Biochemist: How does a helix cover a site that mixes greasy methionines and aromatic rings with charged side chains and exposed backbone? The target is a bacterial bifunctional deaminase-reductase C-terminal domain-containing protein from unclassified Alphaproteobacteria.

Target sequence: MSQVRLFTATSLDGFVADSDGDSAWLEPYRQSMFTESGFLEGIGAVILGRRTFQMMQAFGEWPYVDKYAFILTSQEPSWLPLNSFYVTSGIVPAVQAARERTSKDIWVVGGAVTMESALDADLVDIVEICVTPRLIGSGLSMFNSLKRRQKLEFEGIQAFSDGLVKLRYEVVR

Starting minibinder: SEEEREERIAELIDDLFSLNQLLMLIEIALDDHQEKRKKSDDDDDEENEKIEKNYKKNARRIRKAIKETAKELAEAES

Predicted structure:
């Protein structure tokens, strides 16, 4: 059965970016986060919010053409890349539609509102966080408006020579 | 109104996080592309160079959007 996944990277003190939205301090750890993990091979679909889609449209091309993309938007977009779909009725129908198209996992990419909606709807199976060996003191939190506390169960950990620690938790329902 | 200001601030904060997640997604694509080039006898160097340049261009676009959005947030908070 496909699993619904959250995946992000933070500072040790829990921020995804500094107060200016800058995340350049994550760059030294990018190889450990992605190249060594095989993360993308397990993903068959992504769910994107409107803001991330607006930037994707400006690109003119989507780099993951072998994966389905489901776009949460209130209005029908003027065009969509190959293997992309729009969904106006929220995160639950988007996840359902993604499960119908792939048996691989579904990555709810974000932003925070989209990730929180998936958690609040009890749709998320796995939360995976890459913790970098950086303290930045202040910044943007991963979650701001969860409607209820979530219980997680430890599933696994991987540590890398550059100090990155990848934590995987299962959401307990 | 103050309610409208607070809603705008929340929207801009979420936009910044969304843009950072998209940046991560594009940077993964770039890293994956570069690793595949290293592991293969690659006769399509010109096409692969175009793809890599496009990923880098898109990463720069996202970073610019982050800076612009952060400026809007600072103005909304002031």
């Amino acid at each position: 059965m496909s699993q619904v996944r959250l995946f992000t990277a933070t500072s040790l003190d829990g921020f995804v970016a500094d107060s200016d939205g800058d995340s350049a301090w994550l760059e030294p750890y990018r190889q450990s986060m992605f190249t060594e993990s095989g993360f993308l091979e397990g993903i068959g679909a992504v769910i994107l919010g409107r803001r991330t889609f607006q930037m994707m449209q400006a690109f003119g091309e989507w780099p993951y053409v072998d994966k389905y993309a489901f776009i949460l938007t209130s209005q029908e977009p003027s065009w969509l890349p190959l293997n992309s779909f729009y969904v106006t009725s929220g995160i639950v129908p988007a996840v359902q539609a993604a499960r119908e198209r792939t048996s691989k996992d579904i990555w709810v990419v974000g932003g925070a509102v989209t990730m929180e909606s998936a958690l609040d709807a009890d749709l998320v199976d796995i939360v995976e966080i890459c913790v970098t060996p950086r303290l930045i003191g202040s910044g943007l939190s991963m979650f701001n408006s969860l409607k209820r506390r979530q219980k997680l169960e430890f599933e696994g950990i991987q540590a890398f020579s550059d100090g990155l620690v990848k934590l995987r938790y299962e959401v307990v329902r | 109104s103050e309610e409208e200001r607070e809603e705008r601030i929340a929207e801009l904060i979420d936009d910044l996080f969304s843009l950072n997640q998209l940046l991560m997604l594009i940077e993964i694509a770039l890293d994956d592309h570069q690793e595949k080039r290293k592991k293969s006898d690659d006769d399509d160097d010109e096409e692969n160079e175009k793809i890599e340049k496009n990923y880098k261009k898109n990463a720069r676009r996202i970073r610019k959007a982050i800076k612009e959005t952060a400026k809007e947030l600072a103005e909304a908070e002031s």

Structural biologist: It has to bury nonpolar surface without stranding polar groups. The binder lays its first helix along the site, with the second in support. All structures and binding effects here are predictions, not experimental findings.

Biochemist: What does the binder's F17A/E35P/Y55F do?

Structural biologist: It is predicted to diminish binding. F17 lies against the target's V16, G111, A112, M115 and M142, whereas alanine only grazes its L140. Position 35 hardly participates and F55 keeps the contact with target P63, so the missing ring is the likeliest cause.

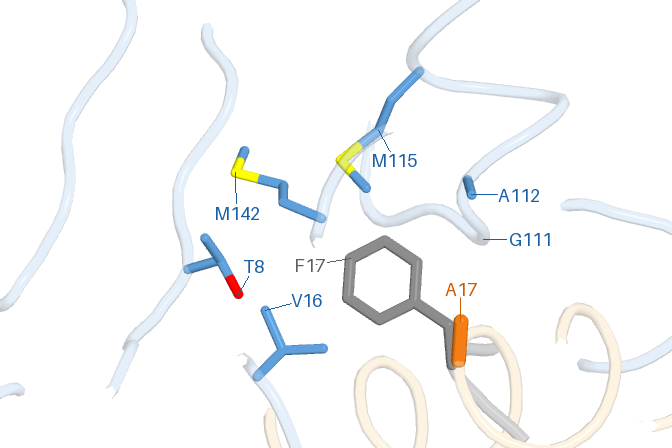
F17A beside target V16, M115 and M142, with the old side chain gray, the new one orange and target residues blue. Here and below, any dashes link polar atoms that lie close in one sampled model; the discussion ignores those that don't recur across predictions.

Biochemist: And D14G/L16K/I66S?

Structural biologist: That variant is predicted to bind far more weakly, with no reliable placement. D14 normally hydrogen-bonds to the target backbone at A112 and V113, L16 touches target G21 and L140, and I66 also meets G21. Any of these losses could matter.

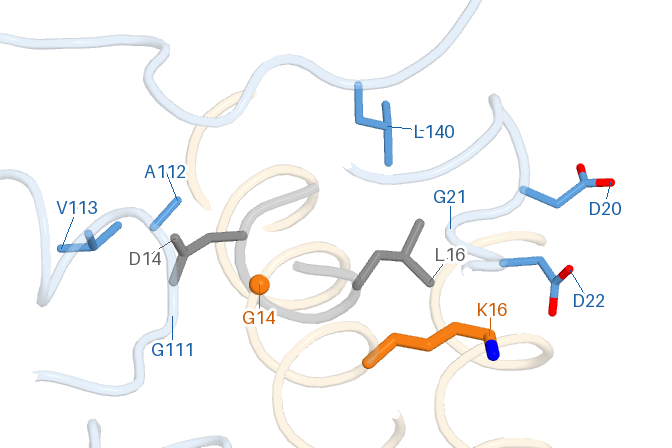
L16K and D14G near target G21, A112, V113 and L140.

Biochemist: What about D14R/I28R/I62K?

Structural biologist: These edits are predicted to diminish binding sharply, again leaving the pose uncertain. Besides replacing D14, they put positive charges where I28 meets the target's F34, L40 and W107, and I62 its F59. Such nonpolar surroundings probably accommodate charge poorly.

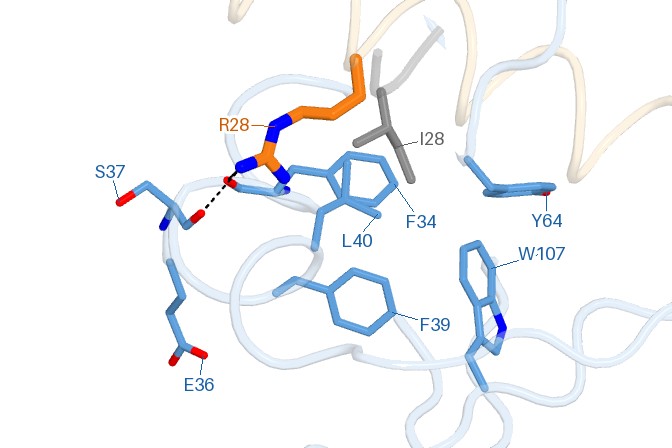
I28R near target F34, L40 and W107.

Biochemist: How does M24L/I26V/I28V fare?

Structural biologist: It is predicted to bind about as tightly, so the starting sequence remains the working design. Leucine keeps methionine's contacts with target F7, T8 and F34. V26 gives up the target's F59 and P63, and V28 its W107, suggesting some room for trimming.

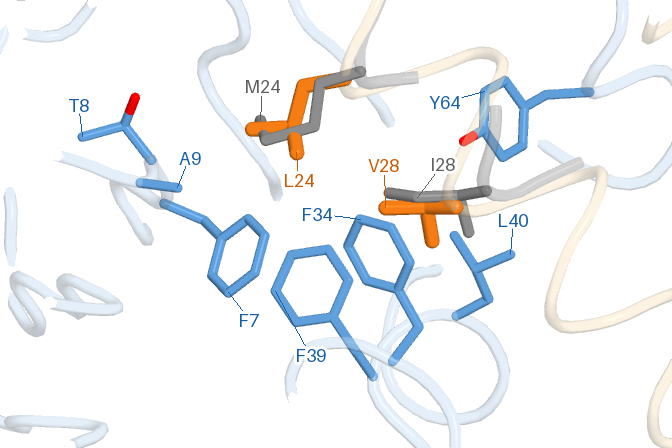
I28V and M24L near target F7, T8, F34 and L40.

Biochemist: And D15Y/E27R/Y55F?

Structural biologist: Predicted binding hardly changes. Y15 touches target R51 but loses the salt bridge. Binder E27 is attracted to target R30 and repelled by target E27; arginine reverses those relationships, perhaps trading one conflict for another. F55 still meets target P63.

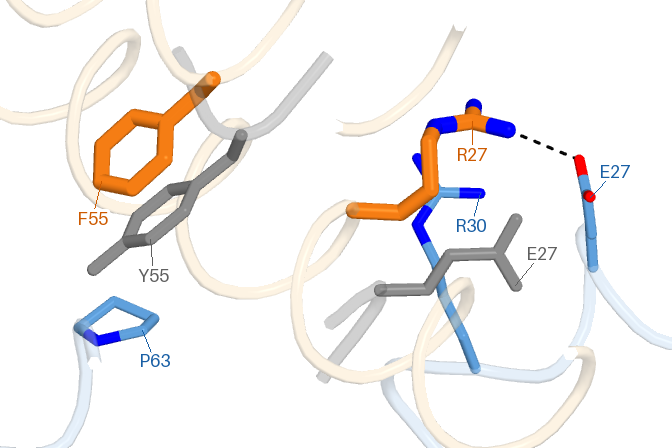
E27R and Y55F with target E27, R30 and P63.

Biochemist: What happens with Q21L/E35L/I62M?

Structural biologist: Binding is predicted to stay similar, although the binder shifts. Q21's hydrogen bonds to target F7, T8 and V109 give way to leucine contacts with its F34 and W107, possibly an even exchange. M62 stays on target F59, and L35 finds no lasting partner.

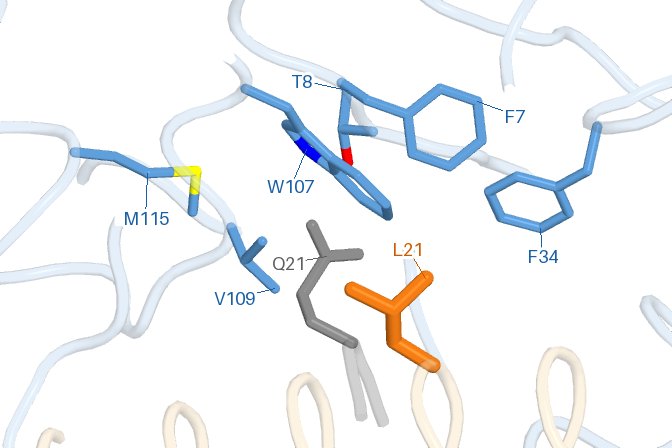
Q21L among target F7, T8, F34, W107 and V109.

Biochemist: What of D15E/F17K/M24T?

Structural biologist: It is predicted to bind more weakly. E15 preserves the salt bridge to target R51, but T24 retains only target F34. K17 leaves the ring's nonpolar pocket and hydrogen-bonds to target S141 and N144, which apparently does not make up for the lost packing.

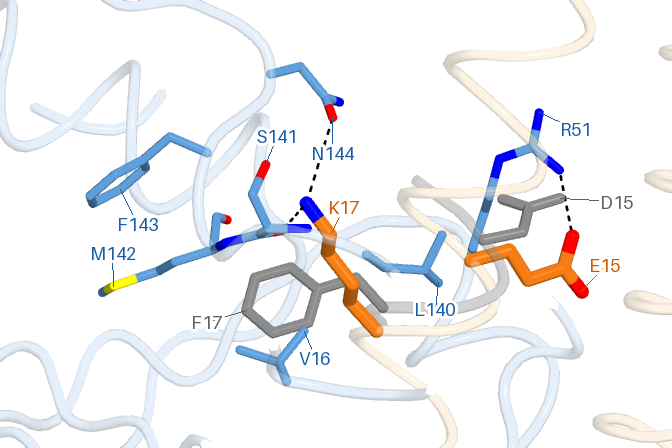
F17K and D15E near target R51, S141, M142 and N144.

Biochemist: And L19I/L25S/A29H?

Structural biologist: Together they are predicted to diminish binding. L25 nestles among the target's W62, Y64, W107 and V109; serine keeps only Y64, probably leaving that hydrophobic patch underfilled. I19 loses target R51, while H29 adds a hydrogen bond to the backbone of target P63.

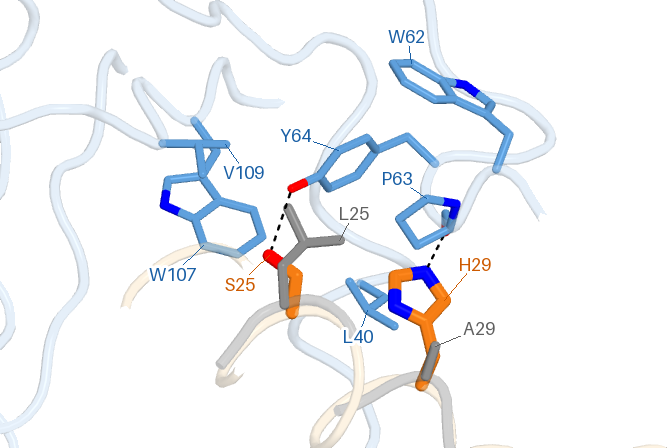
L25S and A29H near target P63, Y64 and W107.

Biochemist: Where does L19G/R61M/T69Y lead?

Structural biologist: To a variant predicted to bind much more weakly, without a dependable pose. Glycine removes L19's packing against target R51 and M55 and may loosen the helix. Methionine cannot make R61's hydrogen bond to the backbone of target A58, and Y69 adds bulk near target R51.

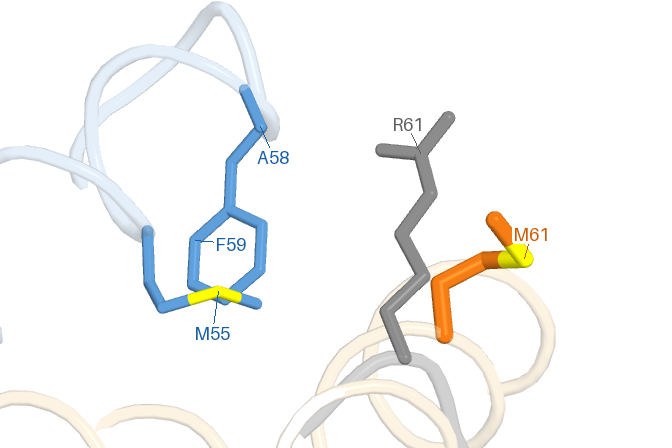
R61M near target M55, A58 and F59, with the variant laid onto the earlier design's pose.

Biochemist: What about L22H/D31T/R61K?

Structural biologist: This combination is predicted to bind more weakly. Position 22 stays on target F59 but swaps its T52 and M55 for M56. T31 forfeits the salt bridge to target R30, and K61 the bond to target A58. The cost may be shared.

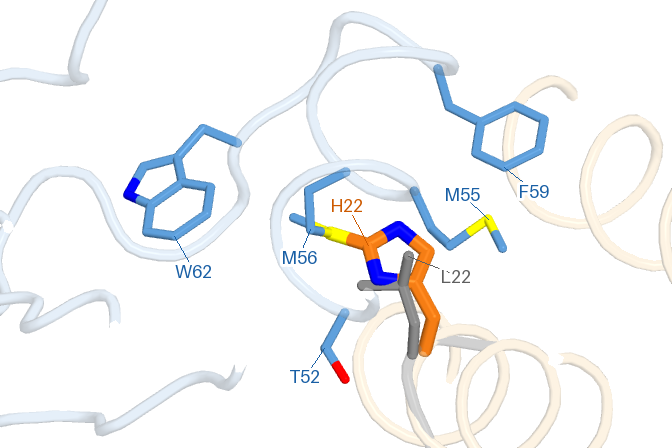
L22H among target T52, M55, M56 and F59.

Biochemist: And L22Y/E27L/Y55K?

Structural biologist: It is predicted to boost binding and becomes the working design. The binder shifts, and Y22 spans the target's M56, F59, E61 and P63, hydrogen-bonding to the E61 backbone. L27 lies against target E27 and R30 with no charge conflict, and K55 forms a salt bridge with target E61. Each could contribute.

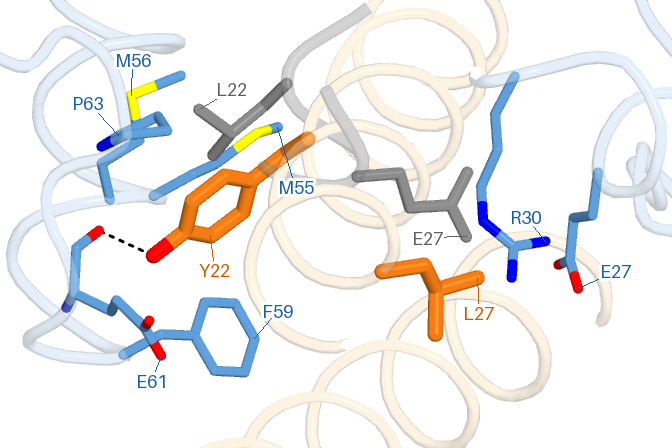
L22Y and E27L with target E27, R30, M56, F59, E61 and P63.

Biochemist: From there, what does Q21L/Y22F/I28V do?

Structural biologist: It is predicted to leave binding about level, and is not kept. F22 retains tyrosine's packing without the hydrogen bond, hinting that the ring matters more than the hydroxyl. Q21 by now touches only target W107, and leucine adds its F34. V28 loses target Q31.

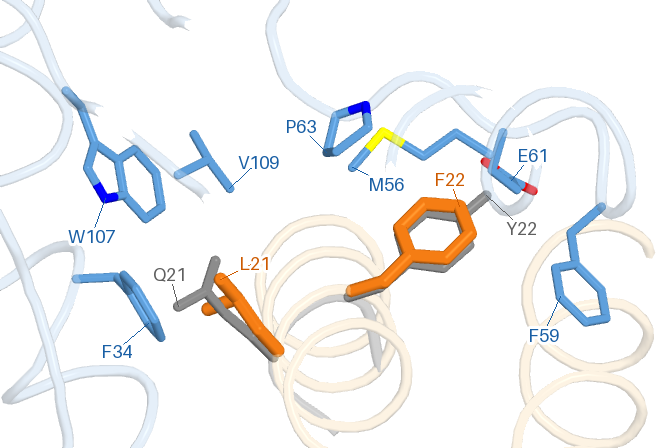
Y22F and Q21L near target F34, F59, P63 and W107.

Biochemist: How about I13E/M24L/I28V?

Structural biologist: This variant is predicted to bind more tightly and takes over as the working design. E13 touches target L140, as isoleucine does. L24 keeps the target's L26, E27 and F34 but releases R30 and M33, while V28 holds its R30 and F34. These contacts do not explain the gain.

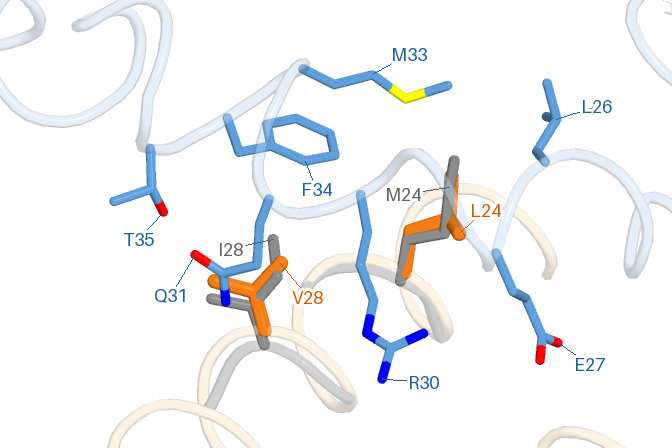
M24L and I28V near target L26, E27, R30 and F34.

Biochemist: And L16S/L19F/V28D?

Structural biologist: They are predicted to diminish binding greatly. The pose moves and S16 lets go of target G21 and L140, though F19 adds target M56. D28 hydrogen-bonds to target T35, but placing a carboxylate against the target's F34 may cost more than it returns.

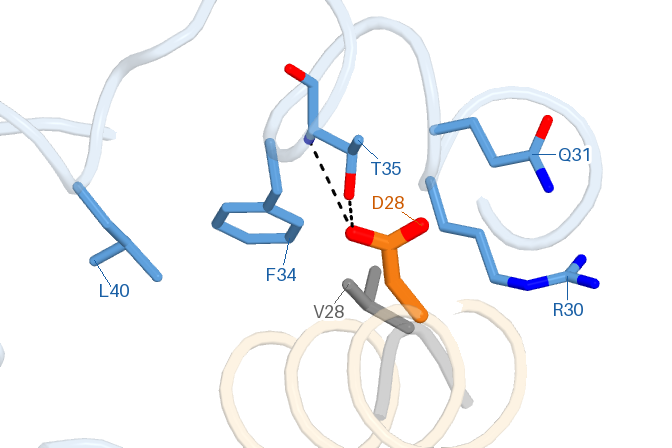
V28D near target R30, Q31, F34 and T35.

Biochemist: What comes of L24H/L25I/A70S?

Structural biologist: The result is predicted to bind more weakly. H24 and S70 gain backbone hydrogen bonds to target S23 and D20, respectively. However, both H24 and I25 lose target F34, and I25 also loses its L40. Uncovering that nonpolar surface plausibly outweighs the new bonds.

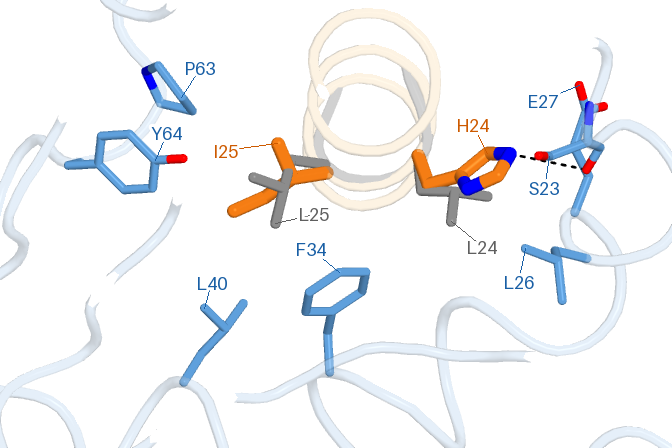
L25I and L24H near target S23, F34, L40 and Y64.

Biochemist: And L16S/Y22S/V28W?

Structural biologist: It is predicted to bind far more weakly, and no convincing pose emerges. The serines strip away the leucine on target L140 and the ring on target F59 and P63. Tryptophan may also crowd the space beside target R30 and F34.

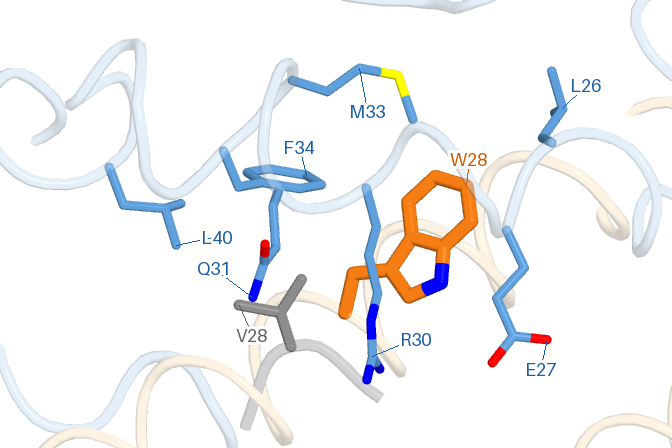
V28W near target R30, M33 and F34.

Biochemist: What does D14L/N20T/Y22V do?

Structural biologist: It is predicted to diminish binding steeply. Of tyrosine's target partners, V22 reaches only M56. L14 loses the backbone hydrogen bond to target A112, and T20 bonds to target S23 but no longer G21. Both packing and polar anchoring appear to suffer.

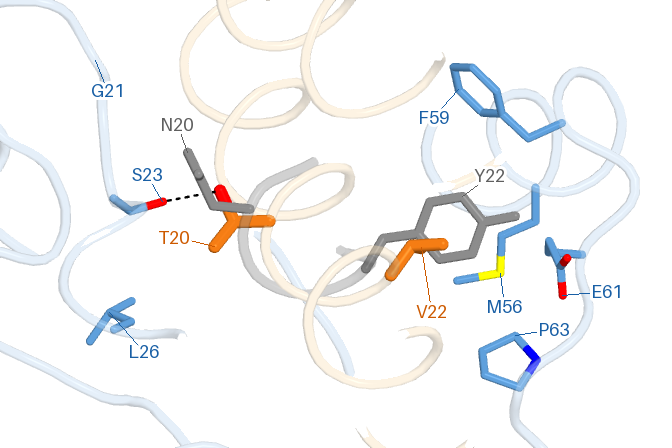
Y22V and N20T near target G21, S23, M56 and F59.

Biochemist: And D14F/D15L/L27D?

Structural biologist: This one is predicted to bind much more weakly. F14 touches more of the target, including G110 and M115, but lacks the bond to A112. L15 loses the salt bridge to target R51, and D27 puts negative charge beside target E27. Extra packing seemingly cannot offset these changes.

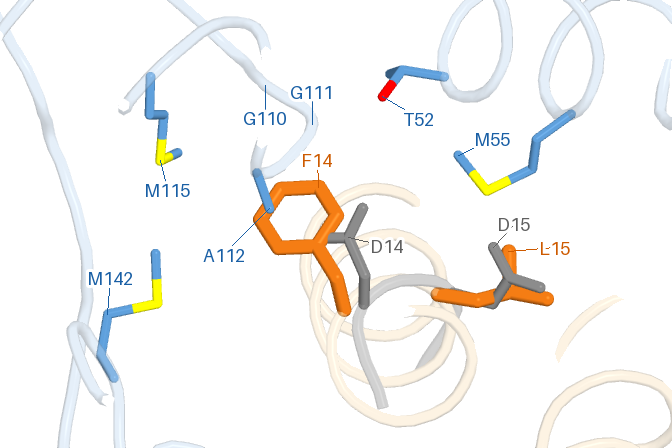
D14F and D15L near target M55, G111, A112 and M115.

Biochemist: Which design is best overall?

Structural biologist: The one carrying I13E/L22Y/M24L/E27L/I28V/Y55K. It is predicted to bind far more tightly than the start, with a confidently modelled interface.

Final sequence: SEEEREERIAELEDDLFSLNQYLLLILVALDDHQEKRKKSDDDDDEENEKIEKNKKKNARRIRKAIKETAKELAEAES

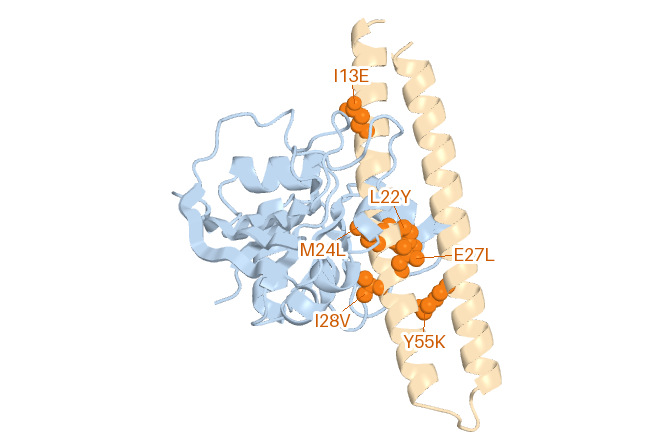
The final complex, with the target pale blue, the binder pale orange and side chains that differ from the start as orange spheres.

Biochemist: So what does this target want from a binder?

Structural biologist: The predictions favor a nonpolar face on the first helix: F17 against target V16, M115 and M142; tyrosine or phenylalanine at 22 across target F59 and P63; and L25 among target F34, L40 and W107. Leucines at 16, 19, 24 and 27 and a modest aliphatic residue at 28 complete it, while 21 accepts glutamine or leucine.

Around that face, they favor D14 and N20 bonding to target backbone, K55 pairing with target E61, and R61 reaching target A58. Every variant replacing D14 or L16 is predicted to bind far more weakly, though edits always come in groups, so individual roles remain inferences. The predictions argue against small or polar replacements in the nonpolar face, charge or great bulk at 28, and an acid facing the target's E27.